User: The target is a DUF1492 domain-containing protein from Acidaminococcus, or possibly one domain of it: MTAAEFLQRIYDLQSDIVCKEDEIRKIHEDMTHLKSVDTSKDRVDGGQPMDLSDKVANLLEVEAQLDAEWDELIKWREEARKLIAQLEPGLSKSVLLLRIVNHRSWKQIAAIVHKSDDYCRHLLPLAVGDFGYLLATRFPGFLDSVKFKQYSTK

The starting design is a 94-residue minibinder: SRRREILEEIEEAIEDFLEALIDAIEDFIFDFAEVAEDESPEEAREILTDALFDDDDQGEEVREVRRAIRRALRLLRHIAKYYIERIIKLIPRL

A model of the two together, with the target as the first chain:
Amino acid sequence: MTAAEFLQRIYDLQSDIVCKEDEIRKIHEDMTHLKSVDTSKDRVDGGQPMDLSDKVANLLEVEAQLDAEWDELIKWREEARKLIAQLEPGLSKSVLLLRIVNHRSWKQIAAIVHKSDDYCRHLLPLAVGDFGYLLATRFPGFLDSVKFKQYSTK
Amino acid sequence: SRRREILEEIEEAIEDFLEALIDAIEDFIFDFAEVAEDESPEEAREILTDALFDDDDQGEEVREVRRAIRRALRLLRHIAKYYIERIIKLIPRL
Repeated sequence: MTAAEFLQRIYDLQSDIVCKEDEIRKIHEDMTHLKSVDTSKDRVDGGQPMDLSDKVANLLEVEAQLDAEWDELIKWREEARKLIAQLEPGLSKSVLLLRIVNHRSWKQIAAIVHKSDDYCRHLLPLAVGDFGYLLATRFPGFLDSVKFKQYSTK
Repeated sequence: SRRREILEEIEEAIEDFLEALIDAIEDFIFDFAEVAEDESPEEAREILTDALFDDDDQGEEVREVRRAIRRALRLLRHIAKYYIERIIKLIPRL
């Protein structure tokens, strides 16, 4: 994989976690409504309804997936942080950390570094290039050894 | 010596742990500051206090800060798990 693909995957892990947190919240809301329903009655609507025990099992599975994704995120976030730390100090390094490690929006990054959104966006490819050069020269084979775990998709 | 090298690895892991904790705390402060952007210090303190201690408050700002608190705690827990596991693996090698 490329250095850019590695960094993008770390960014995407954080987005995936946000999506799963929303899914868990919705499952909890659904379970609250199911507690007030008498499950002894037959249903005649299309398809088979999921009972409370099925919803609890689904929740436990999603919670386990979320916990594993958090562990993987922290592993790669911390490895990336240590590698990025070896780049020369500068604004492009700071933008890379804020965007990839801390998952900040461009509005937030611009506010932190006191530059425009466009300026910060133009710095990112430069920082990714510097990171790729660092890996190629000082950590050869690192990118070939990277393996992201694959989680259940159903 | 070998023992000295392992102690230096433990020290480095502790330093990395502290840096990760500081970064996670700064992330929360940033999220809170964004929610409280237009509030006085007194109002910001009230929002934070309600988010920490008042489970029944349904204000939008309180809910957003409460969400940020939950995320920060989850992040800190996983950071601690990661670094504590690494440090524990080094201790038997002393």

Where do they meet?

Reply: On a mostly helical face of the target. The binder's helix 1 brings D23, D27 and D31 to a basic patch formed by the target's R77, R81 and R104, with the binder's F30 resting alongside. Helix 3 lies over the target's W70 and I74 and reaches its acidic D67, D71 and E78. All structures and outcomes here are predictions from a model, and real binding may differ.

User: With the starting design as the template, what does E19->Q do?

Reply: The binder's E19, in helix 1, has no lasting contact with the target. The change is predicted to be neutral. Q19 only grazes the target's R81, so the charge here probably matters little.

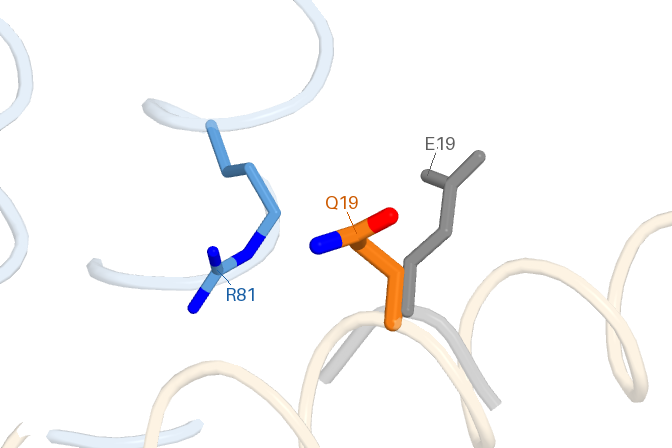
E19->Q beside the target's R81, with the old side chain in gray, the new one in orange and target residues in blue. In every panel, a dashed line is a polar contact in that particular model; the description keeps to bonds found in a majority of the models.

User: And K81->M?

Reply: The binder's K81, in helix 3, lies against the target's D71 and forms a salt bridge with it. The mutant underperforms in silico. Methionine has a similar length but no charge, and it makes no persistent contact, which suggests that the positive tip is what holds this side chain to the target.

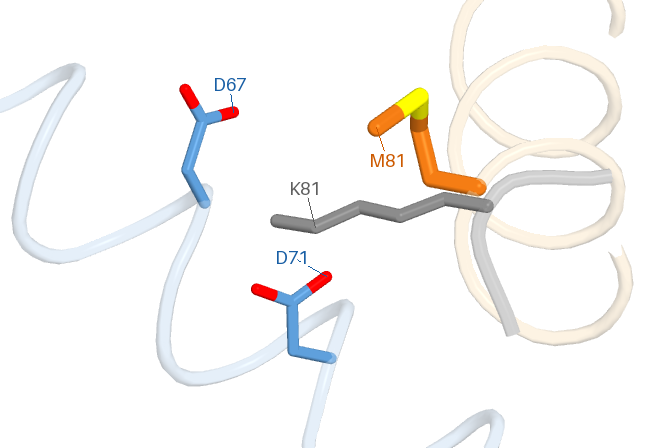
K81->M with the target's D67 and D71.

User: What about A20->N?

Reply: The binder's A20, in helix 1, just brushes the target's E78. This mutant ranks worse. N20 skims the target's R77, E78 and R81, while the binder's D23 and D31 lose their salt bridges to R77 and R104, respectively. A larger polar side chain may disturb how the helix sits.

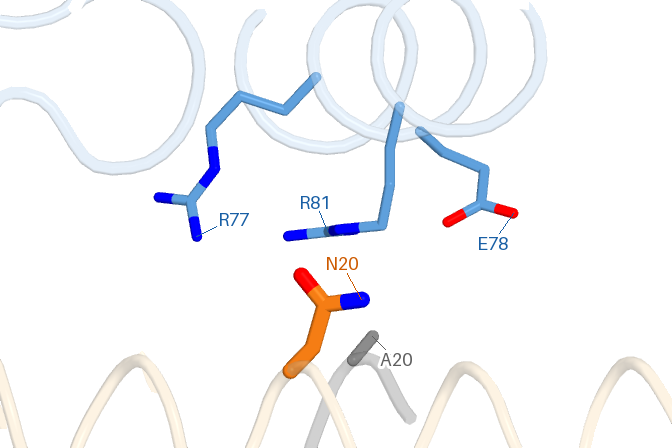
A20->N near the target's R77, E78 and R81.

User: How does R77->E fare?

Reply: The binder's R77, in helix 3, forms a salt bridge with the target's D67. Reversing its charge is predicted to be neutral. The glutamate sits near the like-charged D67, but the binder's K81 now pairs with that aspartate and may compensate.

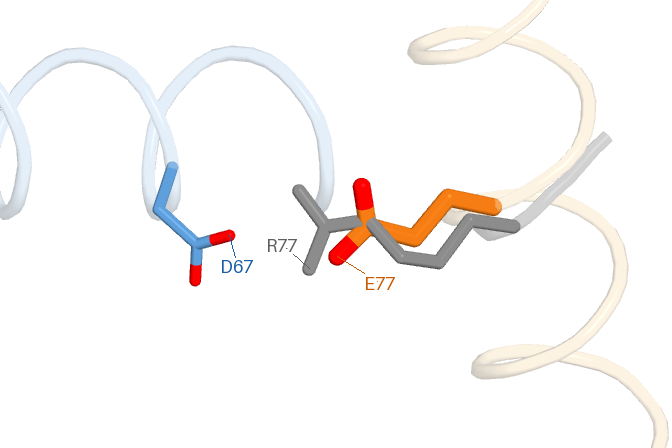
R77->E with the target's D67.

User: What happens with Y82->K?

Reply: The binder's Y82, in helix 3, rests on the target's I74, K75 and E78. The change is expected to hurt. Lysine keeps the I74 contact and forms a salt bridge with E78, but leaves K75, and the binder's D23 and D31 lose salt bridges. A flexible chain is probably a poor substitute for the broad ring.

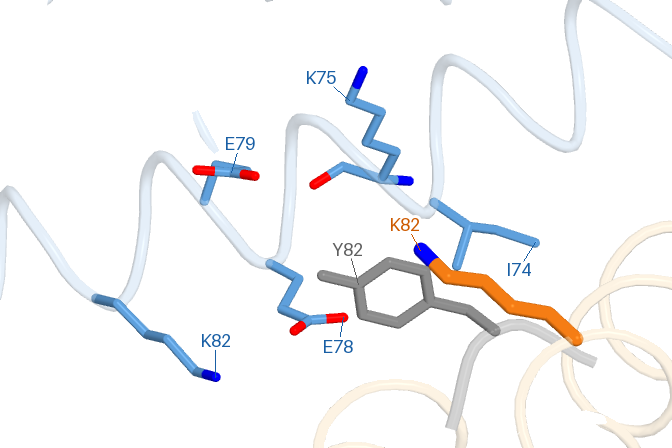
Y82->K among the target's I74, K75, E78, E79 and K82.

User: And Y83->F, next door?

Reply: The binder's Y83 lies against the target's E78 and hydrogen-bonds to it. The mutant comes out behind in the prediction. Phenylalanine lacks only the hydroxyl, yet keeps no stable target contact, so the hydrogen bond likely holds the ring in place.

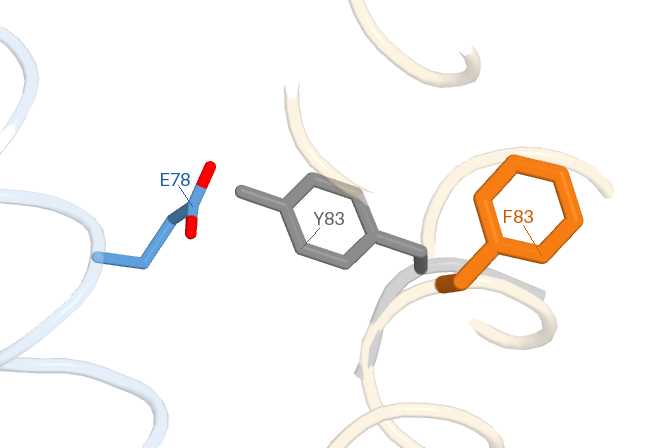
Y83->F with the target's E78.

User: What does D27->H do?

Reply: The binder's D27, in helix 1, forms salt bridges with the target's R77 and R104. The mutant ranks about level with the template. Histidine leans on R104 and hydrogen-bonds to it, which may offset the lost charge pairing.

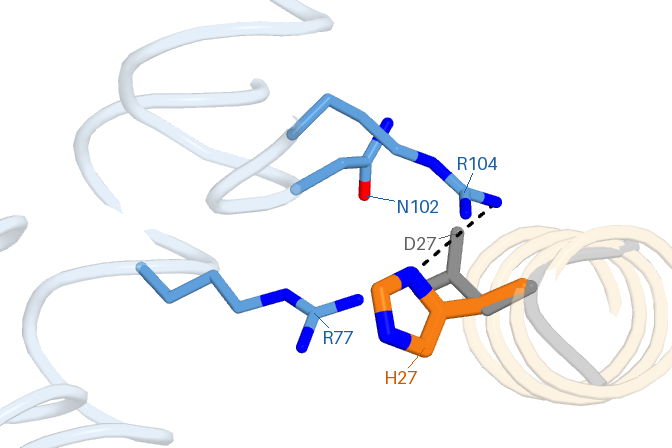
D27->H near the target's R77, N102 and R104.

User: How about Y83->H?

Reply: This again replaces the binder tyrosine that touches and hydrogen-bonds to the target's E78. The predicted effect is neutral. Histidine preserves both interactions. Taken with the phenylalanine result, this suggests that the position needs a hydrogen-bond donor on its ring.

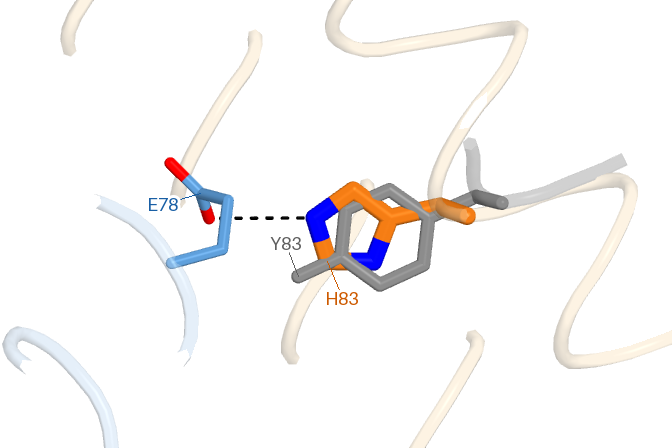
Y83->H with the target's E78.

User: And L75->M?

Reply: The binder's L75, in helix 3, sits against the target's W70 and R77. The mutant outperforms the template in silico and takes its place. M75 stays on W70 but no longer touches R77. Elsewhere, the binder's E37 pairs with the target's K107, and its R71 with the target's E21. Each of those bridges also appears in mutants that do not improve, so the contacts leave the gain partly unexplained. Flexible methionine may simply fit the tryptophan better.

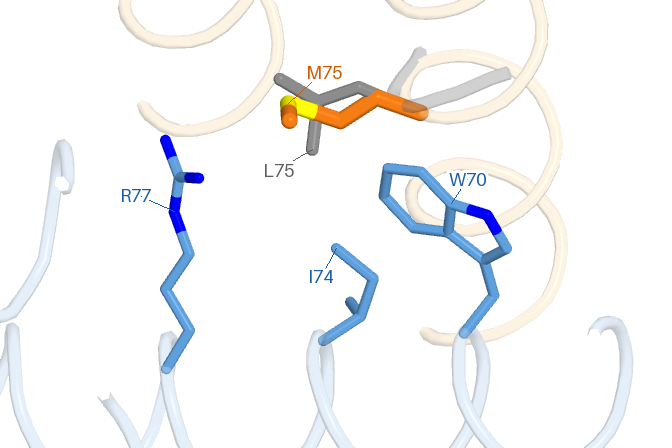
L75->M with the target's W70, I74 and R77.

User: What does D27->N do on that template?

Reply: With M75 in place, the binder's D27 has a salt bridge to the target's R77. The change is predicted to be beneficial, so the template now carries L75->M + D27->N. Asparagine hydrogen-bonds to the target's R104, while the binder's F30 gains contact with the target's L98 and a backbone hydrogen bond with Q108. A compact neutral amide may let this stretch of helix 1 settle more snugly.

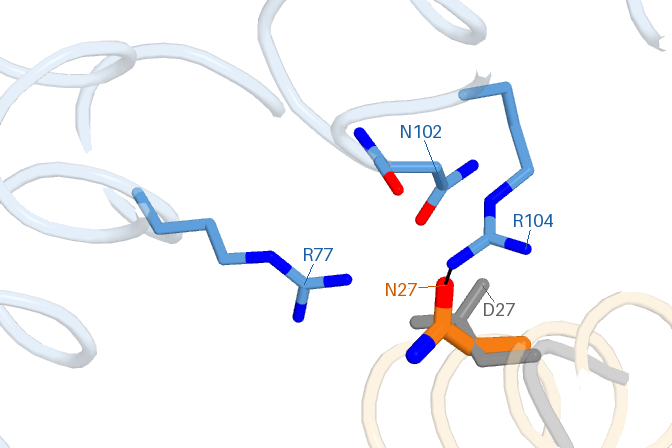
D27->N near the target's R77, N102 and R104.

User: What about E34->D?

Reply: In this template, the binder's E34, in helix 1, only skims the target's R104, S105 and Q108. Shortening it is expected neither to help nor to hurt. D34 just brushes Q108, consistent with a peripheral position that contributes little.

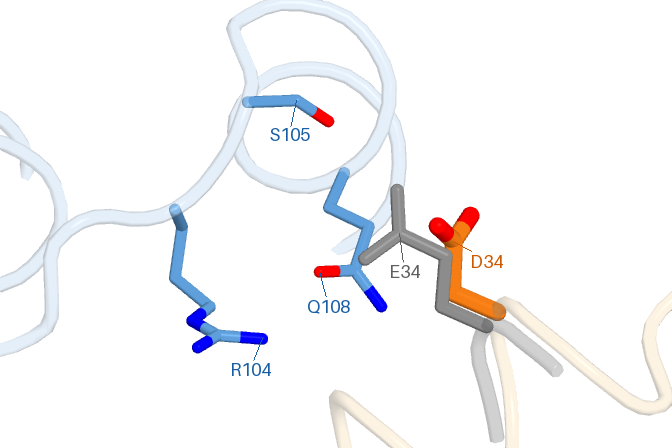
E34->D near the target's R104, S105 and Q108.

User: And A68->Y?

Reply: The binder's A68, in helix 3, has no regular contact with the target. The prediction puts the mutant on a par with the template. Tyrosine finds no partner either, so its bulk presumably stays clear of the interface.

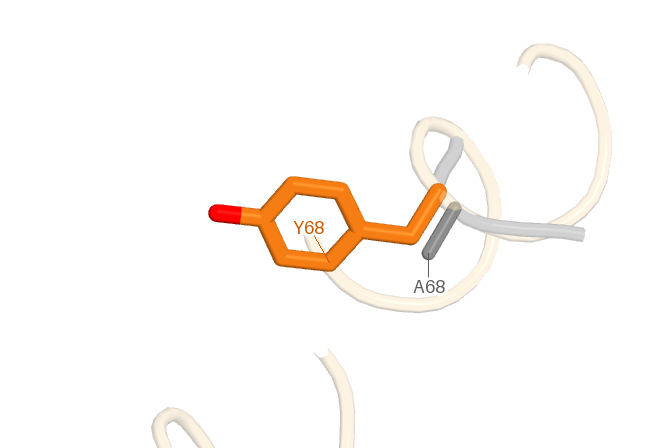
A68->Y, with no target residue close enough to draw.

User: How does D57->S turn out?

Reply: The binder's D57 lies in a loop and does not engage the target. In silico, the ranking hardly moves. Serine also stays out of contact, so the loop is probably too distant for this charge to matter.

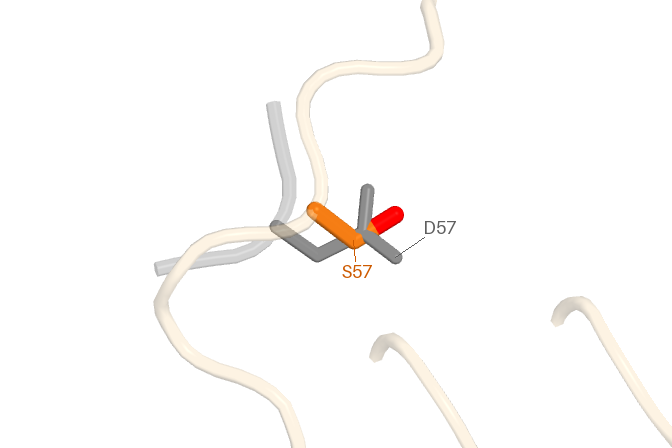
D57->S, with no target residue near enough to show.

User: What happens with K81->R?

Reply: The binder's K81 still lies against the target's D71 in a salt bridge. This change is predicted to be neutral. Arginine keeps those interactions and also bridges to the target's D67, while the binder's H78 loses its hydrogen bond to D67. Given the methionine result, a positive charge seems to be what counts.

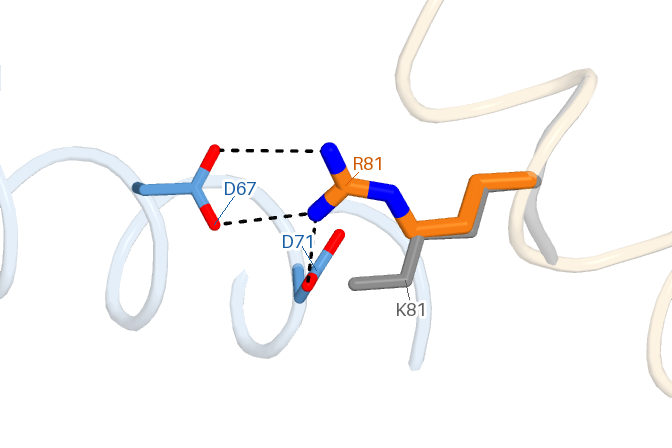
K81->R with the target's D67 and D71.

User: And D23->Q?

Reply: The binder's D23, in helix 1, has a salt bridge to the target's R77 and a hydrogen bond to its N102. The mutant ranks about the same. Glutamine gives up both and rests on the target's R81, as the binder's E19 now does too. That packing may make up the difference.

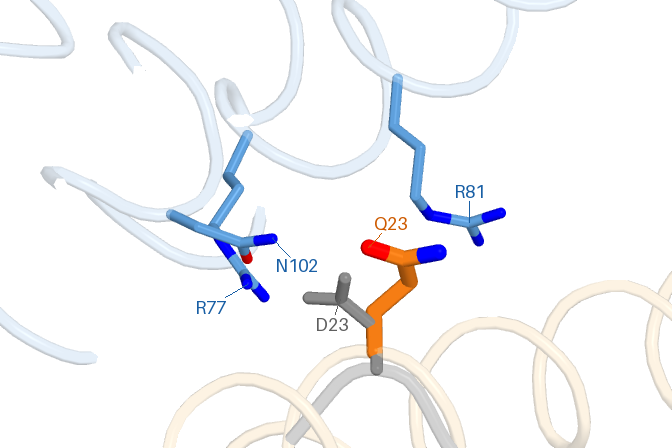
D23->Q near the target's R77, R81 and N102.

User: What does D16->Y do?

Reply: The binder's D16, in helix 1, touches the target's K82 and pairs with its charge. The mutant comes out even in the prediction. Tyrosine loses the salt bridge but still lies against the lysine, and the binder's Y82 gains a hydrogen bond to the target's E79. The acid therefore looks replaceable.

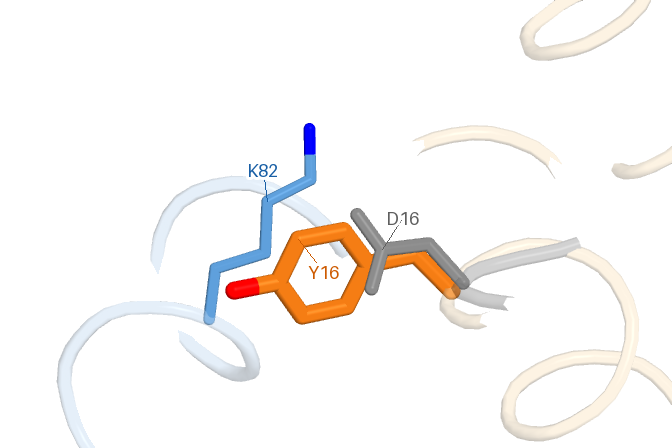
D16->Y with the target's K82.

User: How about N27->H?

Reply: The binder's N27 hydrogen-bonds to the target's R104. The change is predicted to be deleterious. Histidine touches R104 without that bond, and the binder's F30 loses both its L98 contact and its backbone hydrogen bond with the target's Q108. These are the interactions that arrived with asparagine, so the ring may be too bulky for that arrangement. This fits histidine merely matching aspartate earlier.

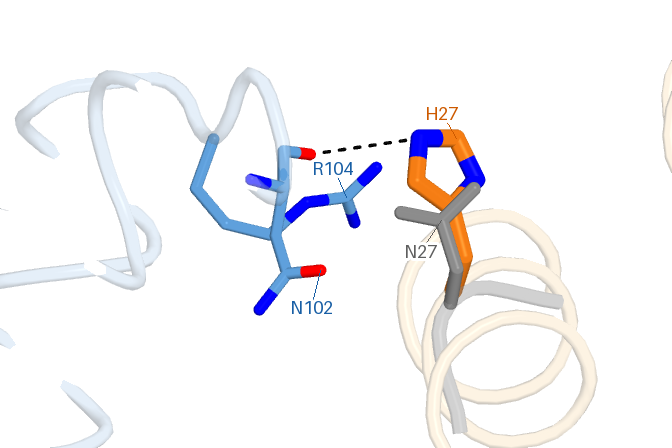
N27->H near the target's N102 and R104.

User: And Y82->R?

Reply: The binder's Y82 still covers the target's I74, K75 and E78. The mutant underperforms by a wide margin in silico. Arginine touches I74 and K75 and forms a salt bridge with E78, but in helix 1, D16, D23 and F30 lose contacts with the target's K82, R77 and L98, respectively. As with lysine, pairing with E78 does not make up for the tyrosine. The ring may help set how both helices sit, and a positive charge near the target's K75 may be unwelcome.

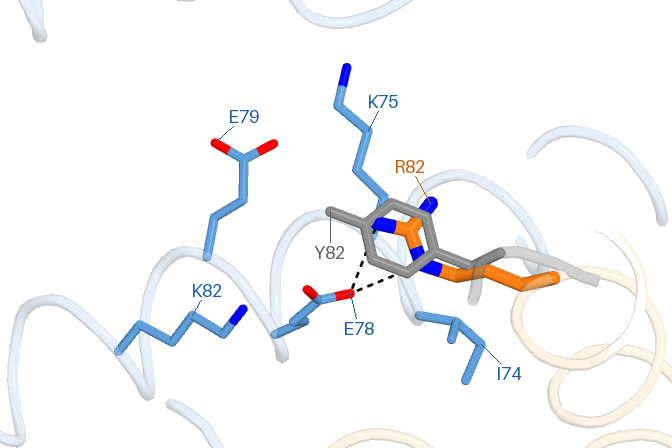
Y82->R among the target's I74, K75, E78, E79 and K82.

User: Which design is best overall?

Reply: The template carrying L75->M + D27->N, which ranks far better than the starting design and has a confidently predicted interface: SRRREILEEIEEAIEDFLEALIDAIENFIFDFAEVAEDESPEEAREILTDALFDDDDQGEEVREVRRAIRRALRMLRHIAKYYIERIIKLIPRL

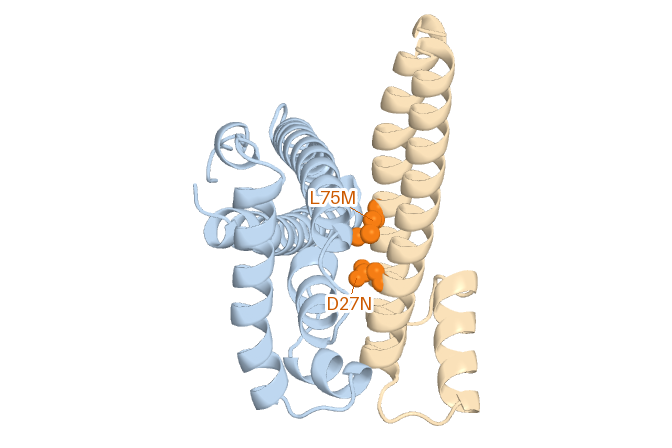
The whole final complex, with the target in pale blue, the binder in pale orange and the side chains that differ from the start as orange spheres.

User: So what does this target want from a binder?

Reply: On helix 3, the predictions favor methionine over leucine at binder position 75, against the target's W70, and tyrosine at 82, across I74, K75 and E78. Position 83 does best with a ring that can hydrogen-bond to E78, either tyrosine or histidine, and position 81 with lysine or arginine facing D71. The binder's R71, R74, H78 and I79 complete the cover over W70 and I74, though no mutant tests them.

On helix 1, the predictions favor asparagine at binder position 27, hydrogen-bonded to the target's R104, with the untested F30 beside it against L98, R104 and I112. Alanine suits position 20 better than asparagine. Binder positions 16, 19, 23, 34, 57, 68 and 77 tolerate the changes tried, so several salt bridges appear dispensable.

The predictions argue against removing the charge at binder position 81 or the hydrogen-bond donor at 83, against trading N27 for histidine, and most of all against replacing Y82 with a long basic side chain, even one that adds a salt bridge.